Client: An aspartate sits on a helix of my target, close to a loop phenylalanine, and my nanobody is modelled against both. The target is an acetyl-CoA carboxylase sequence from Paucilactobacillus.

Target sequence: MIETVKQASELIIERLDKAFKPKLHHRYQLMVVDNVYDQTYNFFLDIWHQHNRRRSIPLHSVVTYELQFLEQVINQITANTNLTIVYINFHQQRWPLSQRIIYGRTLDVNKQRKS

Starting nanobody: QVQLQESGGGLVMTGGSLRLSCAVSGRTSSVAAVAWFRQAPGKEREFVSGMRWLTDRTYSADSVKDRFTISRDKTKNTVYLQMNSLKPEDTAVYYCAAITKFDFGSYDLPDAYNYWGQGTQVTVSS

Backbone model:
């Protein structure tokens, strides 16, 4: 089965909205991890509530391991949603369509392989 | 380039119900969410209830979430606010507003919304 950009983006948006709790002191961000070991792009919703530790809720794993496909998924998500997106282990790769550099956090690649 | 027009306000007795309508026109494909705000005399605008355009997920202020329901008619691009069990403190001018990029952190702030209707008066009497 081949997942489309529309299918991936709509599933992620639906799961984002389902997790949305309209209460004060909640903070949200989307975390996108380049899992080179499994060759997937993994999407998580990070939630902070007051003084609690950050929770990460898995949203979806994109198994089409192509950066252009991921860029299209991200573009569909951000078309009408303003959400901080944190990119993990992209190592300043460049988006194929926009040619912008992917700024984000870098984790030890060896630690990624053990997960 | 989004236009909003409210209707359905009026005078109603305590415990009664009203249904407000918000007609959304223009470039409706750019709308990310529509929300209702209200403003009582001498007070600031406050969030009442909102709806994500893409997913139809709804969110409401705690003070009204058991009594007010937001919905829409996709064929008419019309958003409704069903207000039940009305109280005198619900008396206000009700506004619908639209935003083109939804933000989970500011969904309840009037300043986050790009487009506004002119408002409709709701008066709840004893």
């Amino acid at each position: 089965m081949i997942e489309t950009v529309k299918q991936a983006s709509e599933l992620i948006i639906e799961r984002l909205d389902k997790a949305f709790k309209p209460k004060l002191h909640h903070r949200y961000q989307l975390m996108v991890v380049d899992n080179v070991y499994d060759q997937t792009y993994n999407f998580f919703l990070d939630i902070w509530h007051q003084h609690n530790r950050r929770r990460s809720i898995p949203l979806h794993s994109v198994v089409t391991y192509e950066l252009q496909f991921l860029e299209q998924v991200i573009n569909q998500i951000t078309a009408n949603t303003n959400l901080t997106i944190v990119y993990i282990n992209f190592h300043q790769q460049r988006w194929p369509l926009s040619q912008r550099i992917i700024y984000g956090r870098t984790l030890d690649v060896n630690k990624q392989r053990k997960s | 380039q989004v236009q909003l027009q409210e209707s359905g306000g009026g005078l109603v007795m305590t415990g009664g119900s009203l249904r407000l309508s918000c007609a959304v026109s223009g470039r409706t494909s750019s709308v990310a969410a529509v929300a209702w705000f209200r403003q009582a005399p001498g007070k600031e605008r406050e969030f009442v209830s909102g709806m994500r355009w893409l997913t139809d997920r709804t969110y409401s202020a705690d003070s009204v979430k058991d009594r007010f329901t937001i919905s829409r008619d996709k064929t008419k691009n019309t958003v409704y606010l069903q207000m039940n069990s009305l109280k005198p403190e619900d008396t206000a001018v009700y506004y619908c507003a639209a935003i083109t990029k939804f933000d989970f952190g500011s969904y309840d702030l009037p300043d986050a919304y790009n487009y506004w209707g002119q408002g409709t008066q709701v008066t709840v009497s004893s």

Consultant: Those are target D17 and F20, numbering each chain sequentially rather than by an antibody scheme. Every structure and binding effect here is computed, and however plausible, none is measured. Each trial is compared with the reference, the best design so far.

Client: Does Y59M, in CDR2, weaken or strengthen binding?

Consultant: It weakens predicted binding greatly. Binder Y59 rests against target F20 and P22, and with methionine no reliable pose emerges. A flexible chain probably cannot replace that flat ring. We keep the starting design.

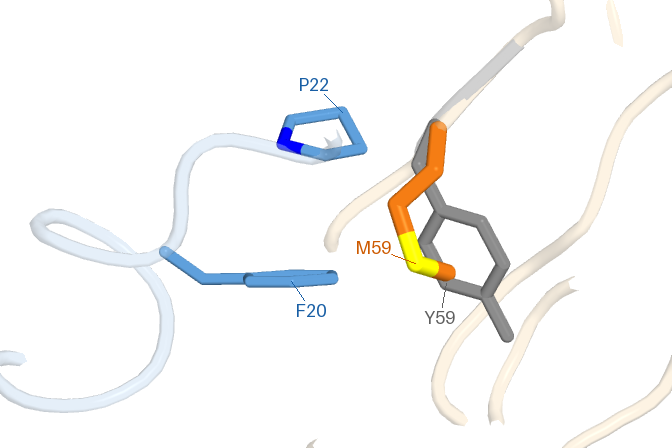
Y59M laid onto the earlier pose near F20 and P22, with the old side chain gray, the new one orange and target residues blue. In every panel, a dashed line is a polar contact in that particular model; the discussion ignores those that don't recur across predictions.

Client: Imagine changing only A32S, in CDR1. How would affinity compare?

Consultant: Predicted affinity is much higher. Alanine only grazes target N80, whereas serine sits against it and hydrogen-bonds to its backbone, apparently supplying a polar anchor with little added bulk. Binder R57 also gains backbone bonds to target D17 and F20. This becomes the reference.

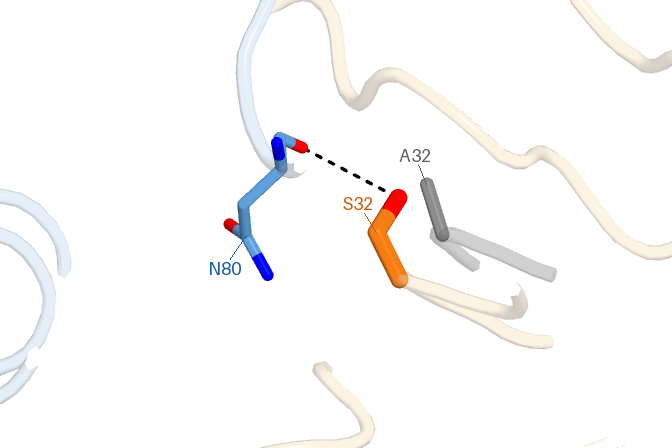
A32S beside target N80.

Client: Is binding preserved, improved or reduced following T55I, in CDR2?

Consultant: Sharply reduced, in the prediction. Isoleucine still touches target E14 and D17 but lacks the hydroxyl that bonds to D17, and binder S32 loses its backbone bond too. This acidic patch seems to suit a polar partner. T55 stays.

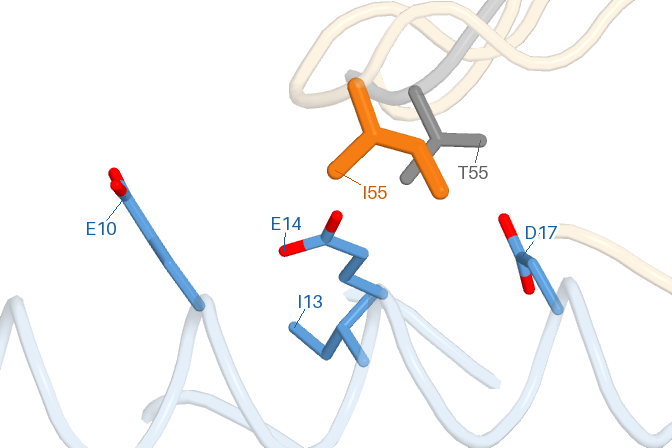
T55I with target E10, I13, E14 and D17.

Client: What does S32T do to binding?

Consultant: It is predicted to weaken it a great deal. Threonine keeps contact with target N80 but loses the backbone hydrogen bond. Its extra methyl may stop the hydroxyl from lining up, so we keep serine.

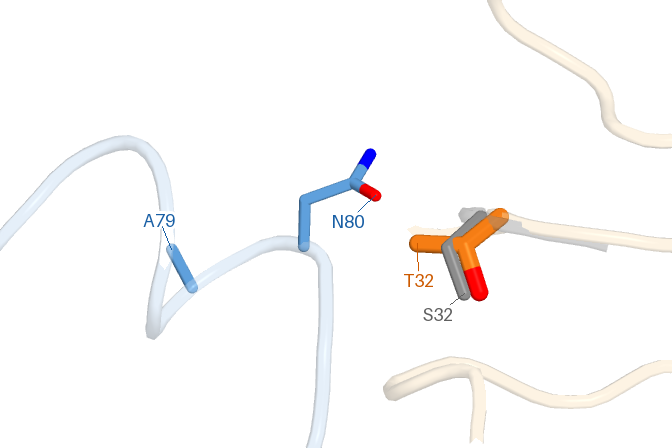
S32T near target A79 and N80.

Client: How would a version with R52Y/Y107M, in CDR2 and CDR3, compare?

Consultant: Its expected affinity is far lower, and it has no dependable pose. Binder R52 normally forms a salt bridge with target D17 and a hydrogen bond to N80, while binder Y107 covers F20 and P22. Either loss could be responsible, and neither replacement is kept.

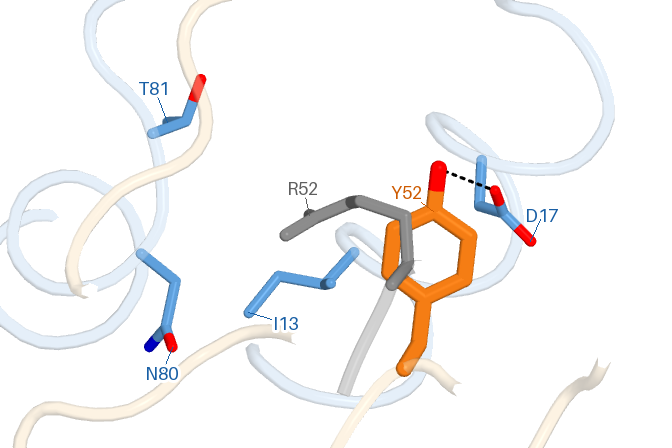
R52Y with target I13, D17, N80 and T81.

Client: Is binding preserved, improved or reduced by Y107K alone?

Consultant: Predicted binding is greatly reduced. Tyrosine lies on target F20 and P22 and bonds to the P22 backbone, but lysine makes no lasting contact. Binder Y59 comes off the same patch, suggesting that the rings support each other on this nonpolar surface. Y107 stays.

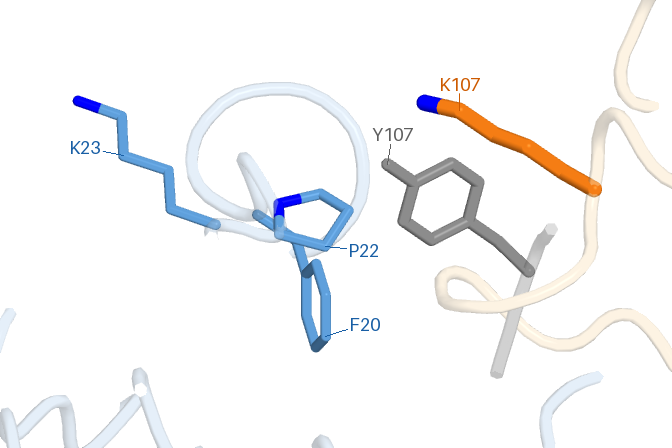
Y107K near target F20, P22 and K23.

Client: Does W53L/F104Y, in CDR2 and CDR3, weaken or strengthen binding?

Consultant: It strengthens it, as modelled. Neither residue at binder position 53 holds on to the target. Tyrosine at 104 keeps phenylalanine's contacts with target L16, F20, Y28, T81 and L83, and adds packing and a hydrogen bond to D17. That is an appealing explanation, but the replacements come together, so neither can take the credit. Both enter the reference.

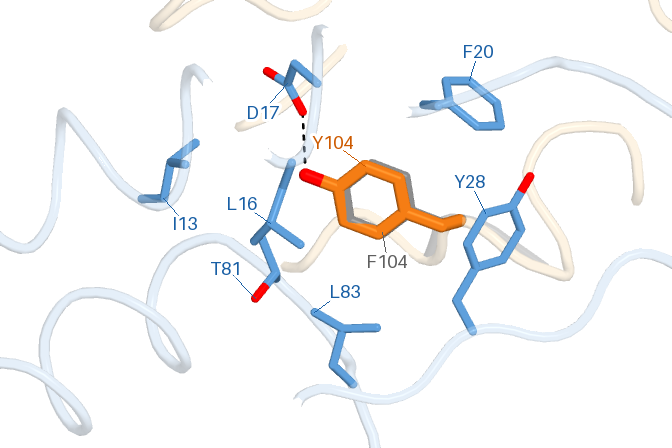
F104Y among target I13, L16, D17, F20, Y28, T81 and L83.

Client: Suppose the only difference is R52F/L54M, both in CDR2. What happens to affinity?

Consultant: The prediction puts it far lower, with no trustworthy pose. Phenylalanine cannot form the salt bridge to target D17, and methionine replaces a leucine that lies against target E10 and I13. Their effects cannot be separated, and the reference stands.

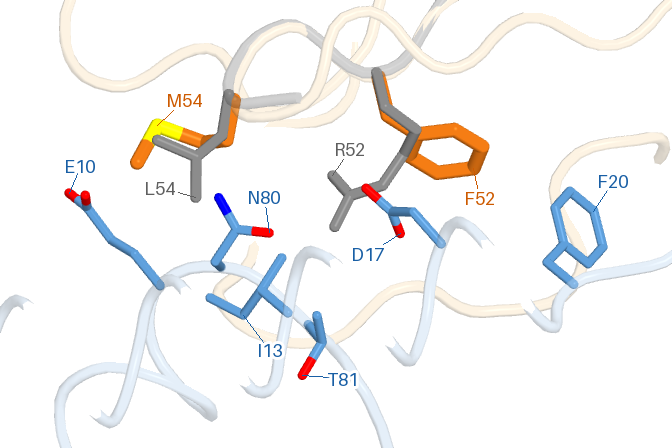
R52F/L54M laid onto the earlier pose near target E10, I13, D17, F20, N80 and T81.

Client: How does binding fare following I99V, in CDR3?

Consultant: It is predicted to improve. Neither side chain makes steady contact with the target, so direct contacts do not explain it. Binder R57 trades a salt bridge to target E14 and contact with K18 for backbone bonds to D17 and F20, perhaps through a small shift in the loops. V99 is carried forward.

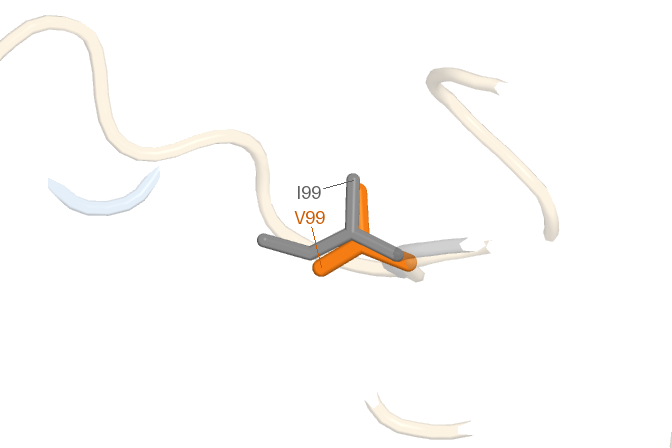
I99V, with no target residue close enough to draw.

Client: Does R57K, in CDR2, weaken or strengthen binding?

Consultant: Neither; predicted binding is steady. Lysine still lies against target D17 but gives up the backbone bonds to D17 and F20. Those bonds look dispensable, perhaps because the positive charge remains. With no clear gain, we keep R57.

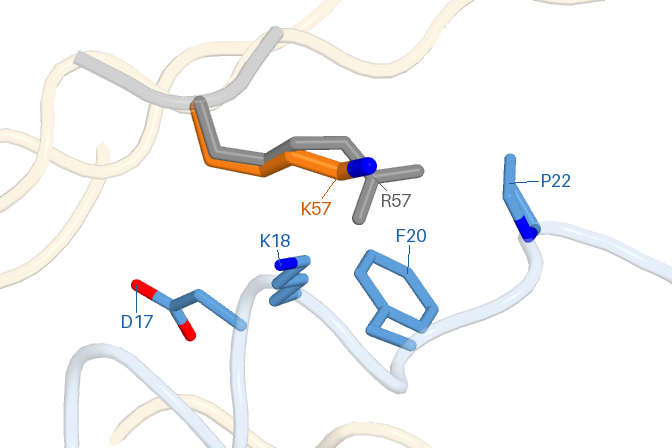
R57K with target D17, K18, F20 and P22.

Client: And how would affinity compare with R57D instead?

Consultant: It comes out far lower in the model. Aspartate bonds to the backbone of target K18 but puts a negative charge beside D17, and binder R52 and Y107 lose their bonds to N80 and P22. Since lysine is tolerated, repulsion is a likely cause. The reference is unchanged.

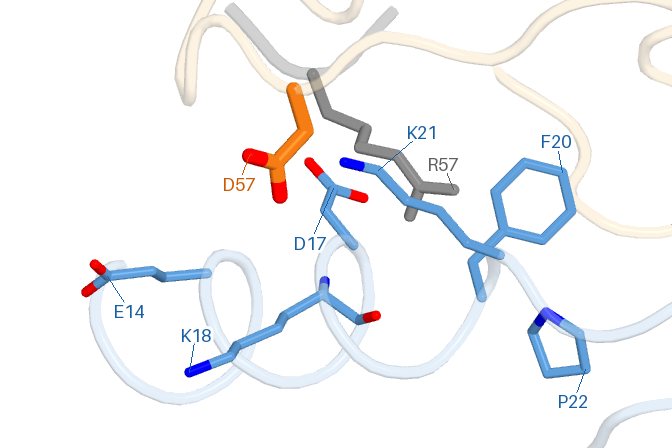
R57D near target E14, D17, K18, F20, K21 and P22.

Client: Is binding preserved, improved or reduced following S32A/Y59I?

Consultant: Heavily reduced, by prediction. Alanine gives up the backbone bond to target N80, while isoleucine still touches F20 and P22. The earlier gain from serine makes its loss a suspect, but this trial cannot tell us what isoleucine alone costs. We keep neither.

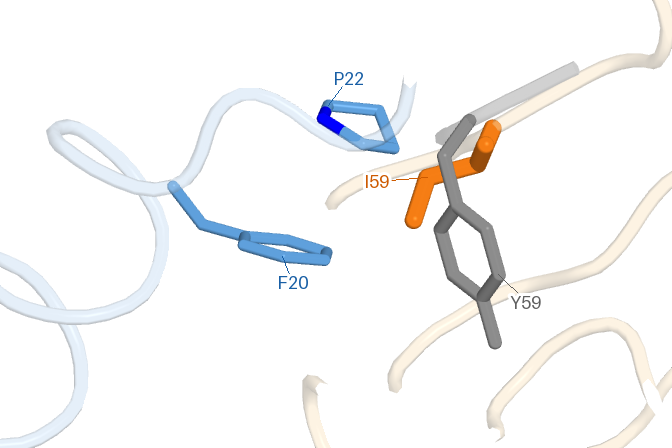
Y59I beside target F20 and P22.

Client: Does R52P weaken or strengthen binding?

Consultant: It markedly weakens predicted binding. Proline hardly reaches target D17, and both the salt bridge and the bond to N80 disappear. Binder Y59 picks up a bond to D17, evidently not enough to compensate. Proline may also distort the loop, so charge need not be the whole story. R52 stays.

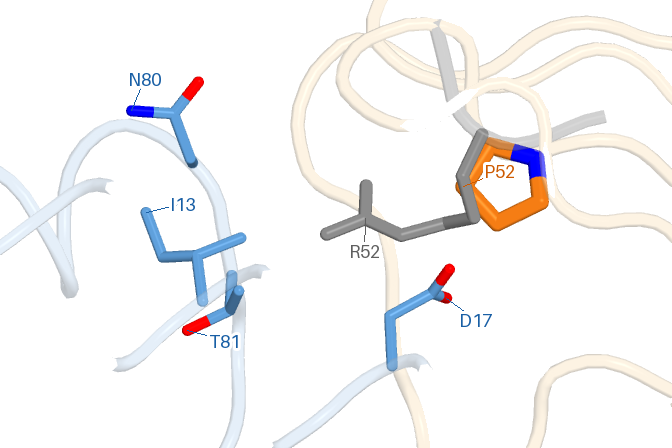
R52P with target I13, D17, N80 and T81.

Client: Picture the reference with just R52N/K101T, in CDR2 and CDR3. How does it compare?

Consultant: Expected affinity is much lower, and the pose becomes uncertain. Asparagine lacks arginine's charge and reach toward target D17. Threonine is much shorter than binder K101, which bonds to the backbone of target T78 and runs along A79, T81 and N82. Either change could matter, and both are dropped.

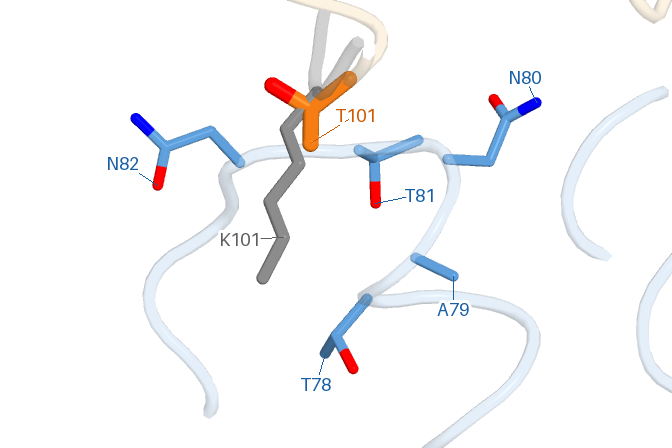
K101T laid onto the earlier pose near target T78, A79, N80, T81 and N82.

Client: What becomes of binding following D103N, in CDR3?

Consultant: It is preserved in the prediction. Aspartate hydrogen-bonds to target N82, whereas asparagine only brushes it, so that bond and the charge seem to contribute little. The reference keeps D103.

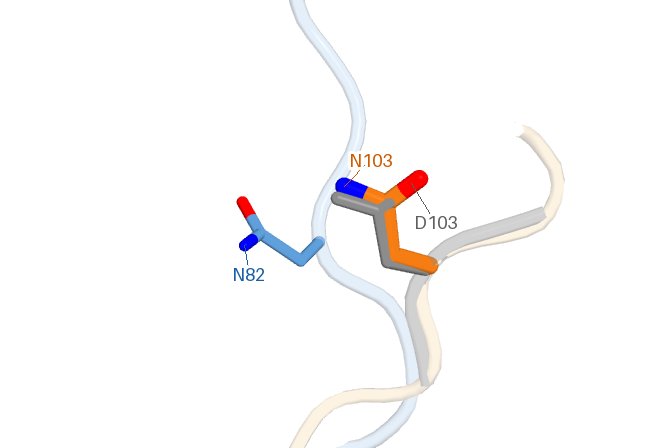
D103N beside target N82.

Client: Does R52Y/R57L weaken or strengthen binding?

Consultant: It weakens predicted binding severely, leaving no credible pose. Both binder arginines face target D17, and the replacements remove their positive charge. That fits a need to complement this acidic helix, though it isolates neither position. The reference stands.

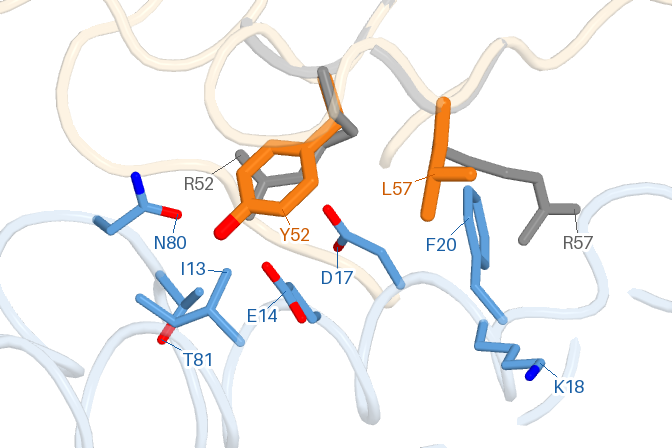
R52Y/R57L laid onto the earlier pose near target I13, E14, D17, K18, F20, N80 and T81.

Client: Which design is best overall?

Consultant: The one carrying A32S/W53L/I99V/F104Y. It is predicted to bind far better than the start, and its modelled interface is confident.

Final sequence: QVQLQESGGGLVMTGGSLRLSCAVSGRTSSVSAVAWFRQAPGKEREFVSGMRLLTDRTYSADSVKDRFTISRDKTKNTVYLQMNSLKPEDTAVYYCAAVTKFDYGSYDLPDAYNYWGQGTQVTVSS

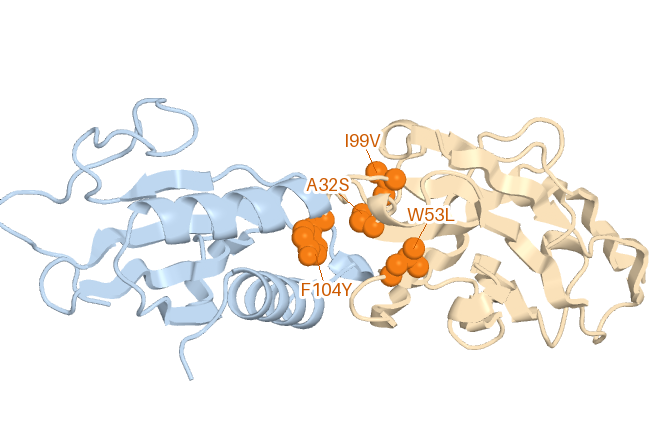
The final complex, with the target pale blue, the binder pale orange and side chains that differ from the start as orange spheres.

Client: So what does this target want from a binder?

Consultant: Around target D17, the predictions favor positive charge and hydrogen-bond donors: arginine at binder position 52, threonine at 55, and arginine or lysine at 57. Every variant lacking R52 fares much worse, although only proline is tried alone.

Around target F20, they favor aromatic rings. Binder Y59 and Y107 cover F20 and P22, while Y104, which arrives together with L53, reaches L16, Y28 and L83 and bonds to D17.

Along target T78 to N82, the favored design relies largely on backbone hydrogen bonds, from binder S32, K101 and F102. Serine beats both alanine and threonine at 32, while 103 accepts aspartate or asparagine. Away from direct contact, valine is preferred to isoleucine at 99.

The predictions argue against a negative charge at binder position 57, a purely nonpolar side chain at 55, extra bulk at 32, and flexible chains in place of the rings at 59 and 107.